Scientist: The target is a dinitrogenase iron-molybdenum cofactor biosynthesis domain-containing protein from Bacillota.

Target sequence: MNIAVAADGQNLNSEVSEQFNSCNYLLIVNMNNSNIIAIKNGDDLSEEKLANEVINYDCEAIITGKLNSTAFEILTAACVTRYFGVGYSVETALNLMEQQLLKYIKNPEGTDKCEGHHHKH

Starting nanobody, numbered sequentially: EVQLVESGGGLVQTGGSLRLSCTASGSSFSLMNLGWYRQVPGTQYELVAGIIYDGRTQYEDSVKGRFTISRDNAKNTLYLQMNSLKPEDTGMYYCAGALPGASTLSWGQGTQVTVSS

Predicted complex (target, then binder):
């Protein structure tokens, strides 16, 4: 079981990134054996390419900060569960996810842009 | 091993307020990560509000600004202050918690909240 984490560093003590698209690393954490793959967010990586890495590694979920519309739609369509983990280390956020104590990311920017009747798809 | 007991549910009109309480048995309450969860019949549980051992909180987006989670470690009690209640807040509310690093939550039996229009 793989979990993606948008992070400021390469290890479990790193902080969850405040924004998905500006993370320093996308970490792929295998929860069965604790193996970590660290994908550096380089100059050429778009938000779309980062989201596709989550899918390419068959992640069940992602823990991240703010998630823009493009990544939100890609991850939702691939049935990747999205958790908001800002304020925690990678290790703490993973534990809280297992304890069901992280909130879901249900809106891409956390703003109410519709007057109650439009859905973003 | 901890036991959790909720109280404070009831019937309230739209715009009203309720305060839920969850009392824990045992000496480990102050070390626990805790949360309030709700279930509308026929749906899955969702985290409404969480508070971890160091006091940091999270809120589901639809309740942010209306609900406040808090804990009183001296009384082994978790609270949820629910203001500006809406009919969509209707559901069974559960408190749950675990020590950091534990893989299994301890759950209360739930308390019903019904918001009438």
């Amino acid at each position: 079981m793989n979990i993606a984490v948008a992070a400021d560093g390469q290890n479990l003590n790193s902080e969850v990134s405040e924004q998905f698209n500006s993370c320093n690393y996308l970490l792929i954490v295998n929860m069965n054996n604790s193996n970590i793959i660290a994908i550096k967010n380089g100059d050429d990586l778009s938000e779309e390419k980062l989201a596709n890495e989550v899918i390419n590694y068959d992640c069940e979920a992602i823990i991240t900060g703010k998630l823009n519309s493009t990544a939100f739609e890609i991850l939702t369509a691939a049935c990747v569960t999205r958790y908001f983990g800002v304020g925690y280390s990678v290790e703490t956020a993973l534990n809280l996810m297992e304890q069901q104590l992280l909130k879901y990311i249900k809106n891409p920017e956390g703003t109410d842009k519709c007057e109650g009747h439009h859905h973003k798809h | 091993e901890v036991q959790l007991v909720e109280s404070g549910g009831g019937l309230v009109q739209t715009g009203g307020s309720l305060r839920l309480s969850c009392t824990a048995s045992g000496s480990s309450f102050s070390l626990m990560n805790l949360g309030w969860y709700r279930q509308v019949p026929g749906t899955q549980y969702e985290l409404v509000a969480g508070i971890i051992y160091d006091g940091r909180t999270q809120y589901e987006d639809s309740v942010k600004g209306r609900f406040t989670i808090s804990r009183d470690n001296a009384k082994n009690t978790l609270y949820l202050q629910m203001n500006s209640l809406k009919p969509e807040d209707t559901g069974m509310y559960y408190c749950a918690g675990a020590l950091p690093g534990a893989s299994t939550l301890s759950w209360g039996q739930g308390t019903q909240v019904t918001v009438s229009s």

Colleague: Every structure and every effect on binding here comes from computation, not from measurement.

Scientist: What does p.Leu34Tyr do in the binder's CDR1?

Colleague: It is predicted to be harmless but no real help, so the start remains the incumbent. The start has no reliable binding pose, and Tyr34 only grazes target Leu101.

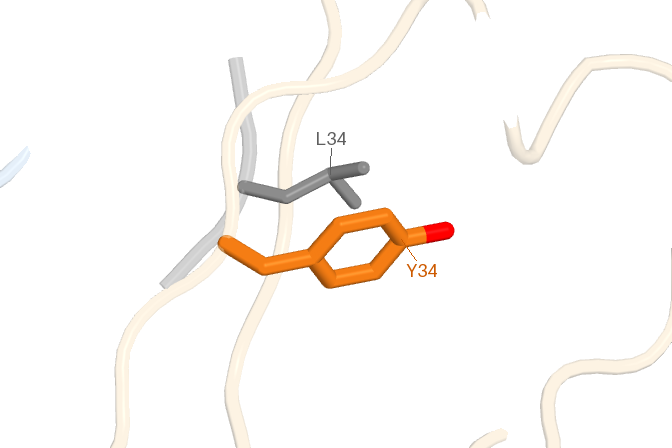
The p.Leu34Tyr site, with no target residue near enough to draw; close-ups show old side chains gray, new ones orange and target residues blue. The close-ups each come from a single predicted structure, whose polar contacts are dashed; the text follows the consensus of the predictions, so the two can differ.

Scientist: And p.Pro100Ala with p.Gly101Leu, in CDR3?

Colleague: The pair is favored by the calculation and becomes the incumbent. A pose emerges in which the Ala100 backbone hydrogen-bonds to target Asn95 and Gln99, while binder Leu101 brushes that glutamine. Replacing proline frees a backbone NH, and replacing glycine limits flexibility; either could matter.

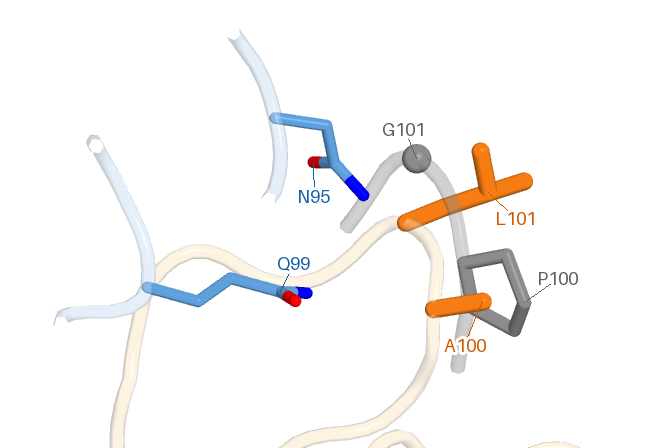
Mutations p.Pro100Ala and p.Gly101Leu with target Asn95 and Gln99.

Scientist: What about p.Thr57Pro in CDR2, with p.Ala96Gly and p.Leu105Phe in CDR3?

Colleague: They are expected to hurt. In the incumbent, Leu105 rests against target Gln100 and Leu101, while Thr57 and Ala96 skim target Tyr88 and Leu101, respectively. The variant has no dependable pose, perhaps through crowding or altered loop shape.

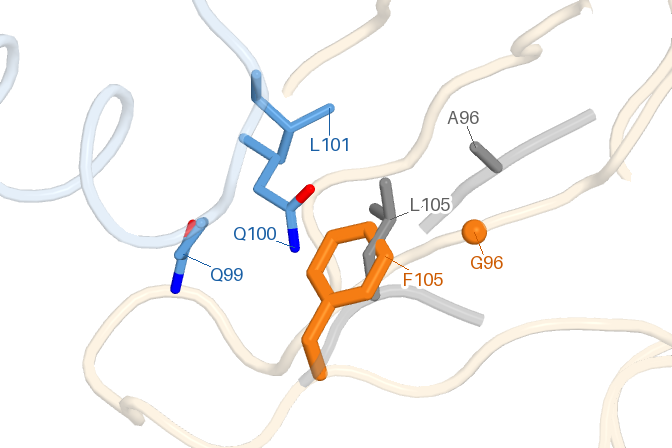
Mutations p.Leu105Phe and p.Ala96Gly with target Gln99, Gln100 and Leu101.

Scientist: How do p.Arg56Ile in CDR2, p.Ala100Thr and p.Leu105Val fare?

Colleague: The calculation strongly disfavors them, and the pose becomes uncertain. Arg56 lies against target Tyr88 and hydrogen-bonds to the target Gly87 backbone, a bond isoleucine's side chain cannot make. Both CDR3 mutations also disturb contact sites, so the blame cannot be assigned.

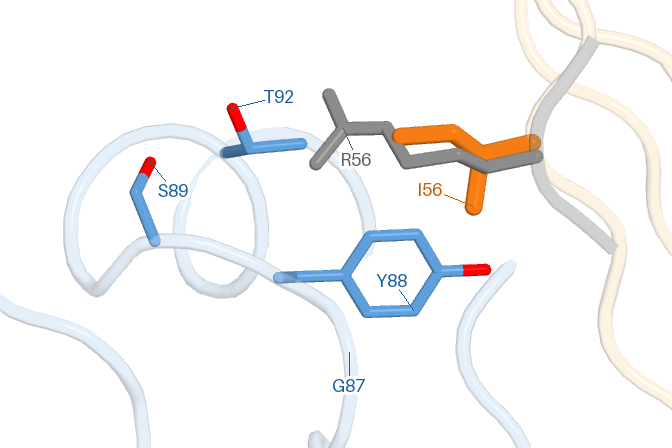
Mutation p.Arg56Ile with target Gly87, Tyr88, Ser89 and Thr92.

Scientist: And p.Ser103Arg alone, in CDR3?

Colleague: It is predicted to be harmful. Serine hardly reaches target Glu98, whereas arginine forms a salt bridge with it. But binder Ile52 loses its packing on target Tyr88, binder Gln58 loses its bond to the target Leu101 backbone, and binder Asn33 trades target Leu96 for Leu101. The new charge pair apparently costs more than it brings.

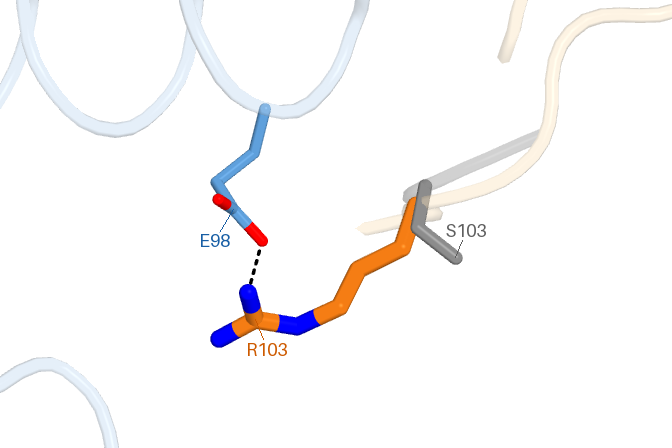
Mutation p.Ser103Arg with target Glu98.

Scientist: What comes of p.Asn33Gln and p.Gly35Tyr in CDR1?

Colleague: Expect them to hurt badly. Asn33 sits against target Leu96 and hydrogen-bonds to target Gln99, and Gly35 just reaches target Leu101. Both replacements are larger, so crowding may explain why no trustworthy pose remains.

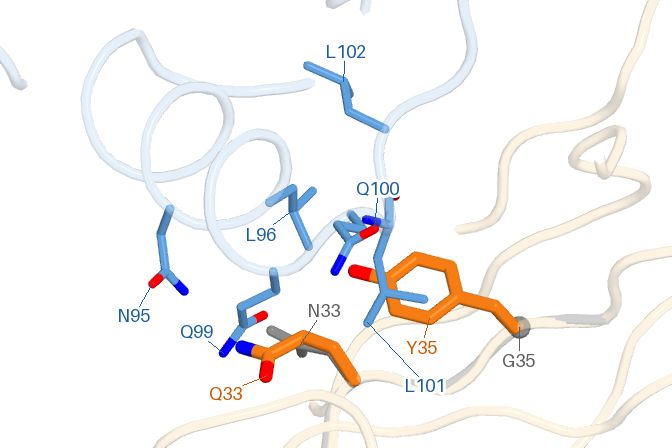
Mutations p.Asn33Gln and p.Gly35Tyr, overlaid on the earlier pose, with target Asn95, Leu96 and Gln99 through Leu102.

Scientist: What about p.Leu99Pro in CDR3?

Colleague: This step is disfavored by the calculation. Binder Leu99 bonds through its backbone to target Gln99. Proline lacks an amide hydrogen and restricts the backbone, which may be why this pose is lost.

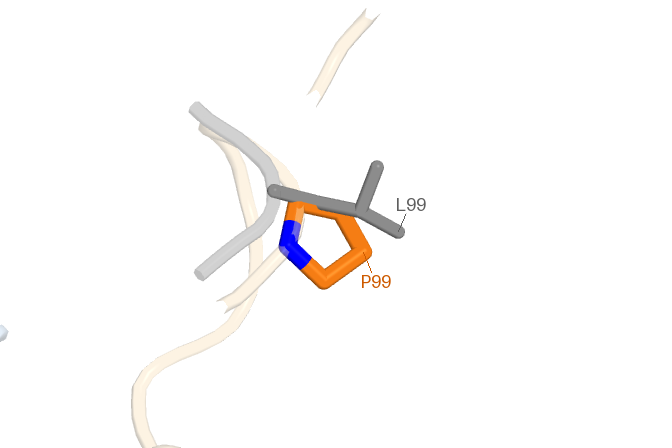
The p.Leu99Pro site, with no target residue near enough to draw.

Scientist: And p.Asn33Asp, p.Arg56Tyr and p.Ala100Ser together?

Colleague: They are predicted to be very harmful, leaving no credible pose. The incumbent's residues hydrogen-bond at all three sites, to target Gln99, Gly87 and Asn95 among them. Aspartate puts charge near target Leu96, and tyrosine lacks arginine's flexible reach, but neither effect is isolated.

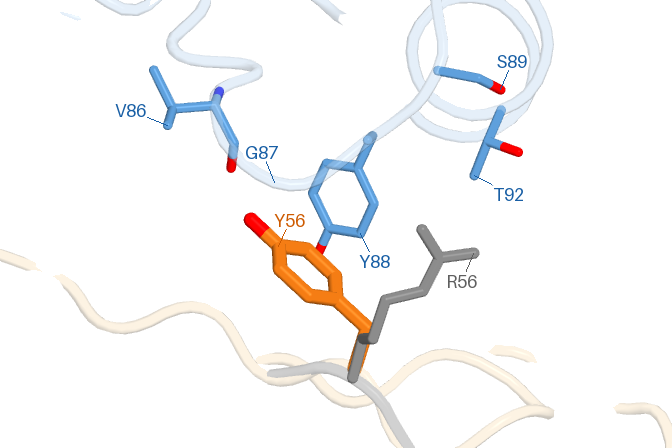
Mutation p.Arg56Tyr, overlaid on the earlier pose, with target Val86 through Ser89 and Thr92.

Scientist: How about p.Arg56Leu with p.Leu99Tyr?

Colleague: These are expected to hurt greatly, and the binder's placement becomes unclear. Leucine might still cover target Tyr88 but cannot replace arginine's bond to target Gly87. The bulkier Tyr99 might also disturb the backbone bond to target Gln99.

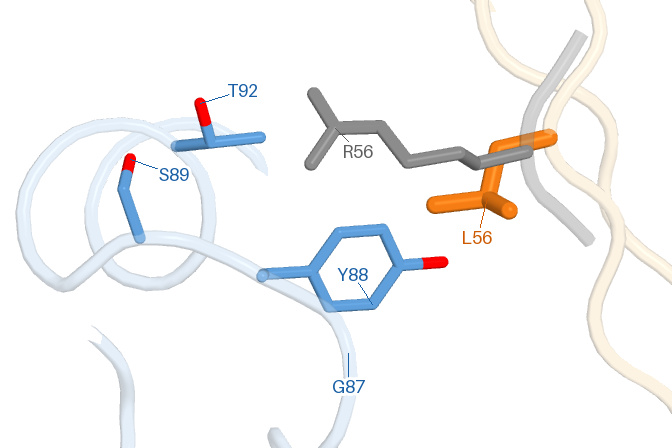
Mutation p.Arg56Leu with target Gly87, Tyr88, Ser89 and Thr92.

Scientist: What do p.Gln58Glu and p.Tyr59Phe do in CDR2?

Colleague: The calculation disfavors them heavily, and no convincing pose survives. Gln58 bonds to the backbone of target Leu101 and Lys103 and lies along target Leu102 and Lys103. Glutamate may put an unwelcome charge there. Tyr59 binds target Lys103 through its backbone, which phenylalanine could in principle still do.

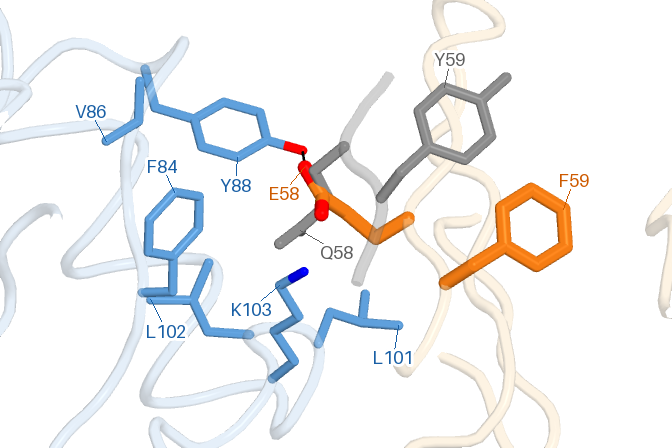
Mutations p.Gln58Glu and p.Tyr59Phe with target Phe84, Val86, Tyr88 and Leu101 through Lys103.

Scientist: And p.Thr57Ile with p.Ala102Lys in CDR3?

Colleague: They are predicted to do substantial harm. Thr57 has only slight contact with target Tyr88, while the Ala102 backbone bonds to target Gln99. A long, charged lysine may unsettle that loop, though the variant offers no reliable pose to judge from.

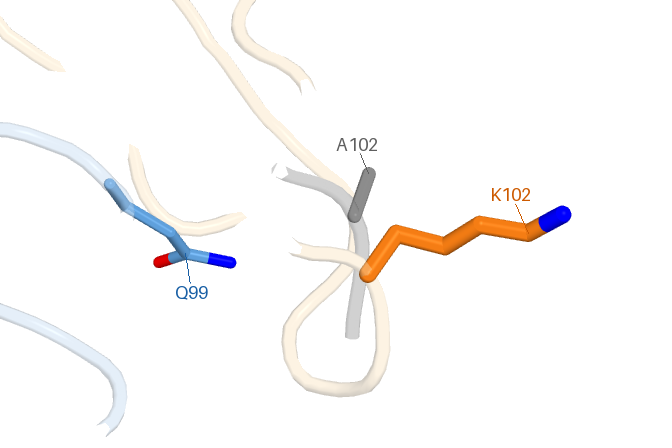
Mutation p.Ala102Lys with target Gln99.

Scientist: What about p.Gln58Val, with p.Ala98His and p.Ser103Arg in CDR3?

Colleague: The set is strongly disfavored, with no settled pose. Valine gives up Gln58's hydrogen bonds, and histidine adds bulk where Ala98 meets target Gln99. Arg103, near target Glu98, is already unfavorable alone, so this says little about valine itself.

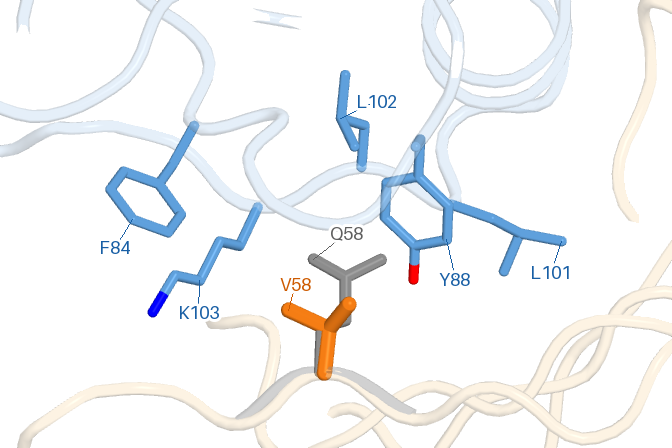
Mutation p.Gln58Val, overlaid on the earlier pose, with target Phe84, Tyr88 and Leu101 through Lys103.

Scientist: And p.Leu34Asp with p.Ser103Ala?

Colleague: They are expected to hurt severely. Leu34 and Ser103 only graze target Leu101 and Glu98, so contacts don't explain the loss of the pose. Position 34 usually points into a nanobody's core, where aspartate could be destabilizing.

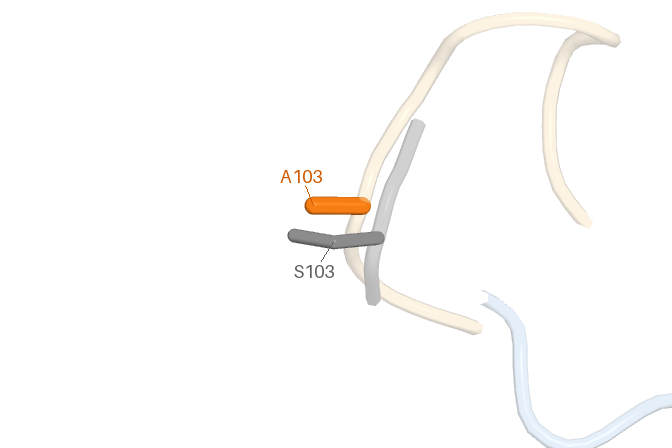
The p.Ser103Ala site, with no target residue near enough to draw.

Scientist: How do p.Arg56Lys and p.Ala98Lys fare?

Colleague: The prediction is that they are very harmful, with the pose again undefined. Lysine keeps Arg56's charge but lacks the flat guanidinium group suited to target Tyr88 and the Gly87 backbone. Lys98 may also be too big beside target Gln99.

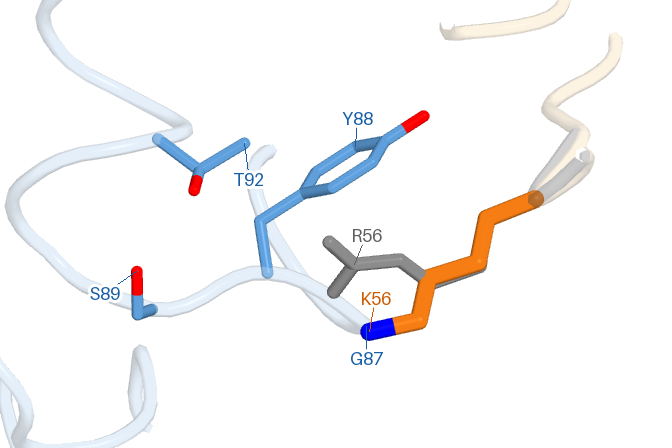
Mutation p.Arg56Lys with target Gly87, Tyr88, Ser89 and Thr92.

Scientist: What about p.Leu34Phe, p.Gln58Ile and p.Leu99Pro?

Colleague: The calculation strongly favors them, making this the incumbent. The pose shifts. Ile58 trades glutamine's hydrogen bonds for nonpolar contact along target Leu101, Leu102 and Lys103. Phe34, like leucine, only skims target Leu101, and Pro99 has no lasting target contact.

In the binder's framework, the Tyr45 and Leu47 backbones now bond to target Gln100, and Tyr37 switches from the backbone of target Gln100 to that of Gln99. Binder Asn33 loses its bond to target Gln99, and binder Glu46 its salt bridge to target Lys106. No single mutation can take the credit, but proline, unfavorable alone, is evidently acceptable in this setting.

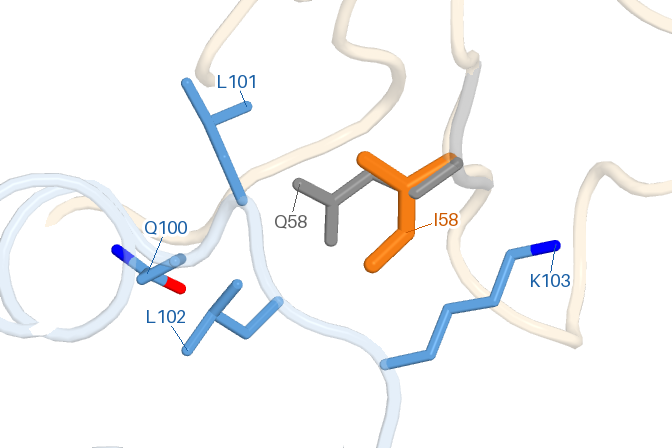
Mutation p.Gln58Ile, with the old binder overlaid on the new pose, beside target Gln100 through Lys103.

Scientist: And p.Ile51Thr, p.Arg56Val and p.Thr57Gln, all in CDR2?

Colleague: They are expected to hurt a great deal, and no firm pose remains. Arg56 now bonds to the target Val86 backbone and both bonds to and lies against target Tyr88; valine cannot supply those bonds. Ile51 and Thr57 merely brush target Leu101 and Lys103, though they may support the loop.

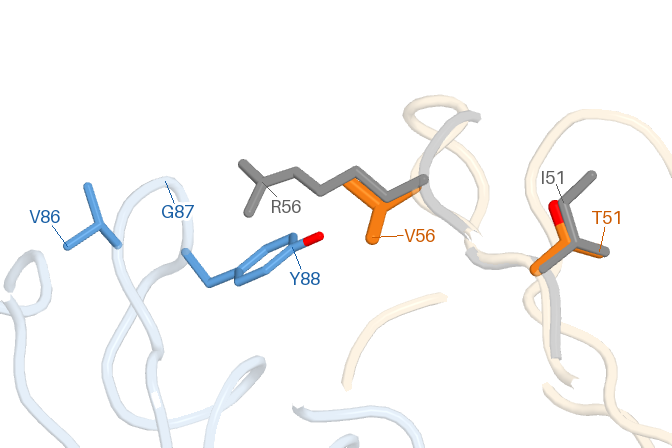
Mutations p.Arg56Val and p.Ile51Thr, overlaid on the earlier pose, with target Val86, Gly87 and Tyr88.

Scientist: What does p.Leu105Ile do in CDR3?

Colleague: It is predicted to be very harmful. Leucine contacts target Gln99, whereas isoleucine reaches Gln100 too, and the pose moves. Binder Asn33 and Tyr37 regain their earlier bonds, but binder Tyr45 and Leu47 lose their backbone bonds to target Gln100. Branching nearer the backbone seems enough to displace that framework grip.

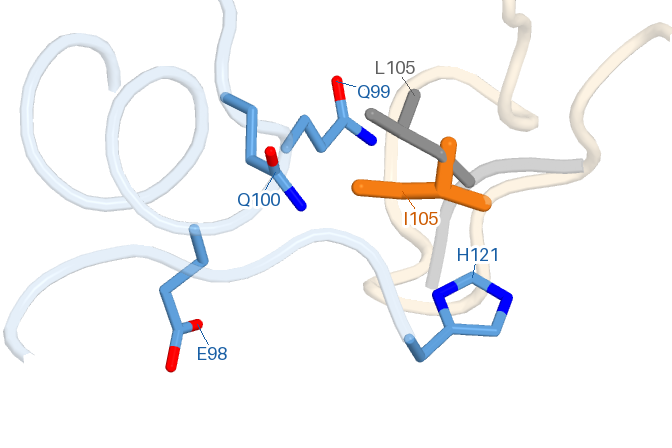
Mutation p.Leu105Ile, with the old binder overlaid on the new pose, beside target Glu98, Gln99, Gln100 and His121.

Scientist: And p.Asn33Ser in CDR1?

Colleague: It is expected to help and is carried forward. Asparagine presses on target Leu96, while serine only lightly meets target Leu96 and Leu101. Binder Tyr53 gains contact with target Thr92, suggesting that the smaller residue lets CDR2 settle closer.

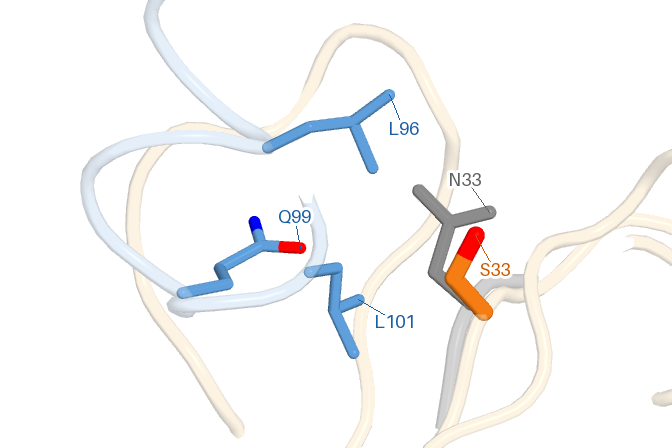
Mutation p.Asn33Ser with target Leu96, Gln99 and Leu101.

Scientist: Which design is best overall?

Colleague: That one, carrying p.Asn33Ser, p.Leu34Phe, p.Gln58Ile, p.Leu99Pro, p.Pro100Ala and p.Gly101Leu. The calculation favors it greatly over the start and gives it a confident interface.

Final sequence: EVQLVESGGGLVQTGGSLRLSCTASGSSFSLMSFGWYRQVPGTQYELVAGIIYDGRTIYEDSVKGRFTISRDNAKNTLYLQMNSLKPEDTGMYYCAGAPALASTLSWGQGTQVTVSS

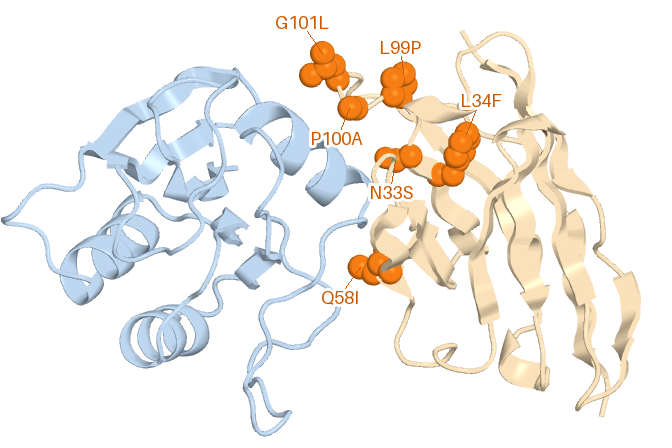
The final complex, target pale blue and binder pale orange, with side chains that differ from the start as orange spheres.

Scientist: So what does this target want from a binder?

Colleague: The predictions favor covering target Tyr88 with binder Ile52, Tyr53, Asp54 and Arg56, the last two adding hydrogen bonds. Every variant replacing Arg56 is disfavored, though each carries other mutations. Target Leu101 suits nonpolar partners: binder Leu47, Ile52 and Ile58. Target Gln99 and Gln100 take hydrogen bonds from framework Tyr37, Tyr45 and Leu47, while target Lys106 pairs with binder Asp61, despite the like charge of binder Lys64 nearby.

In CDR3, the favored design bonds the Ala100 backbone to target Asn95 and sets Leu101 against target Glu91. The predictions also prefer small serine at binder position 33 and leucine at 105. They argue against isoleucine at 105, against arginine at 103, and more broadly against gaining a local contact at the expense of the surrounding interface.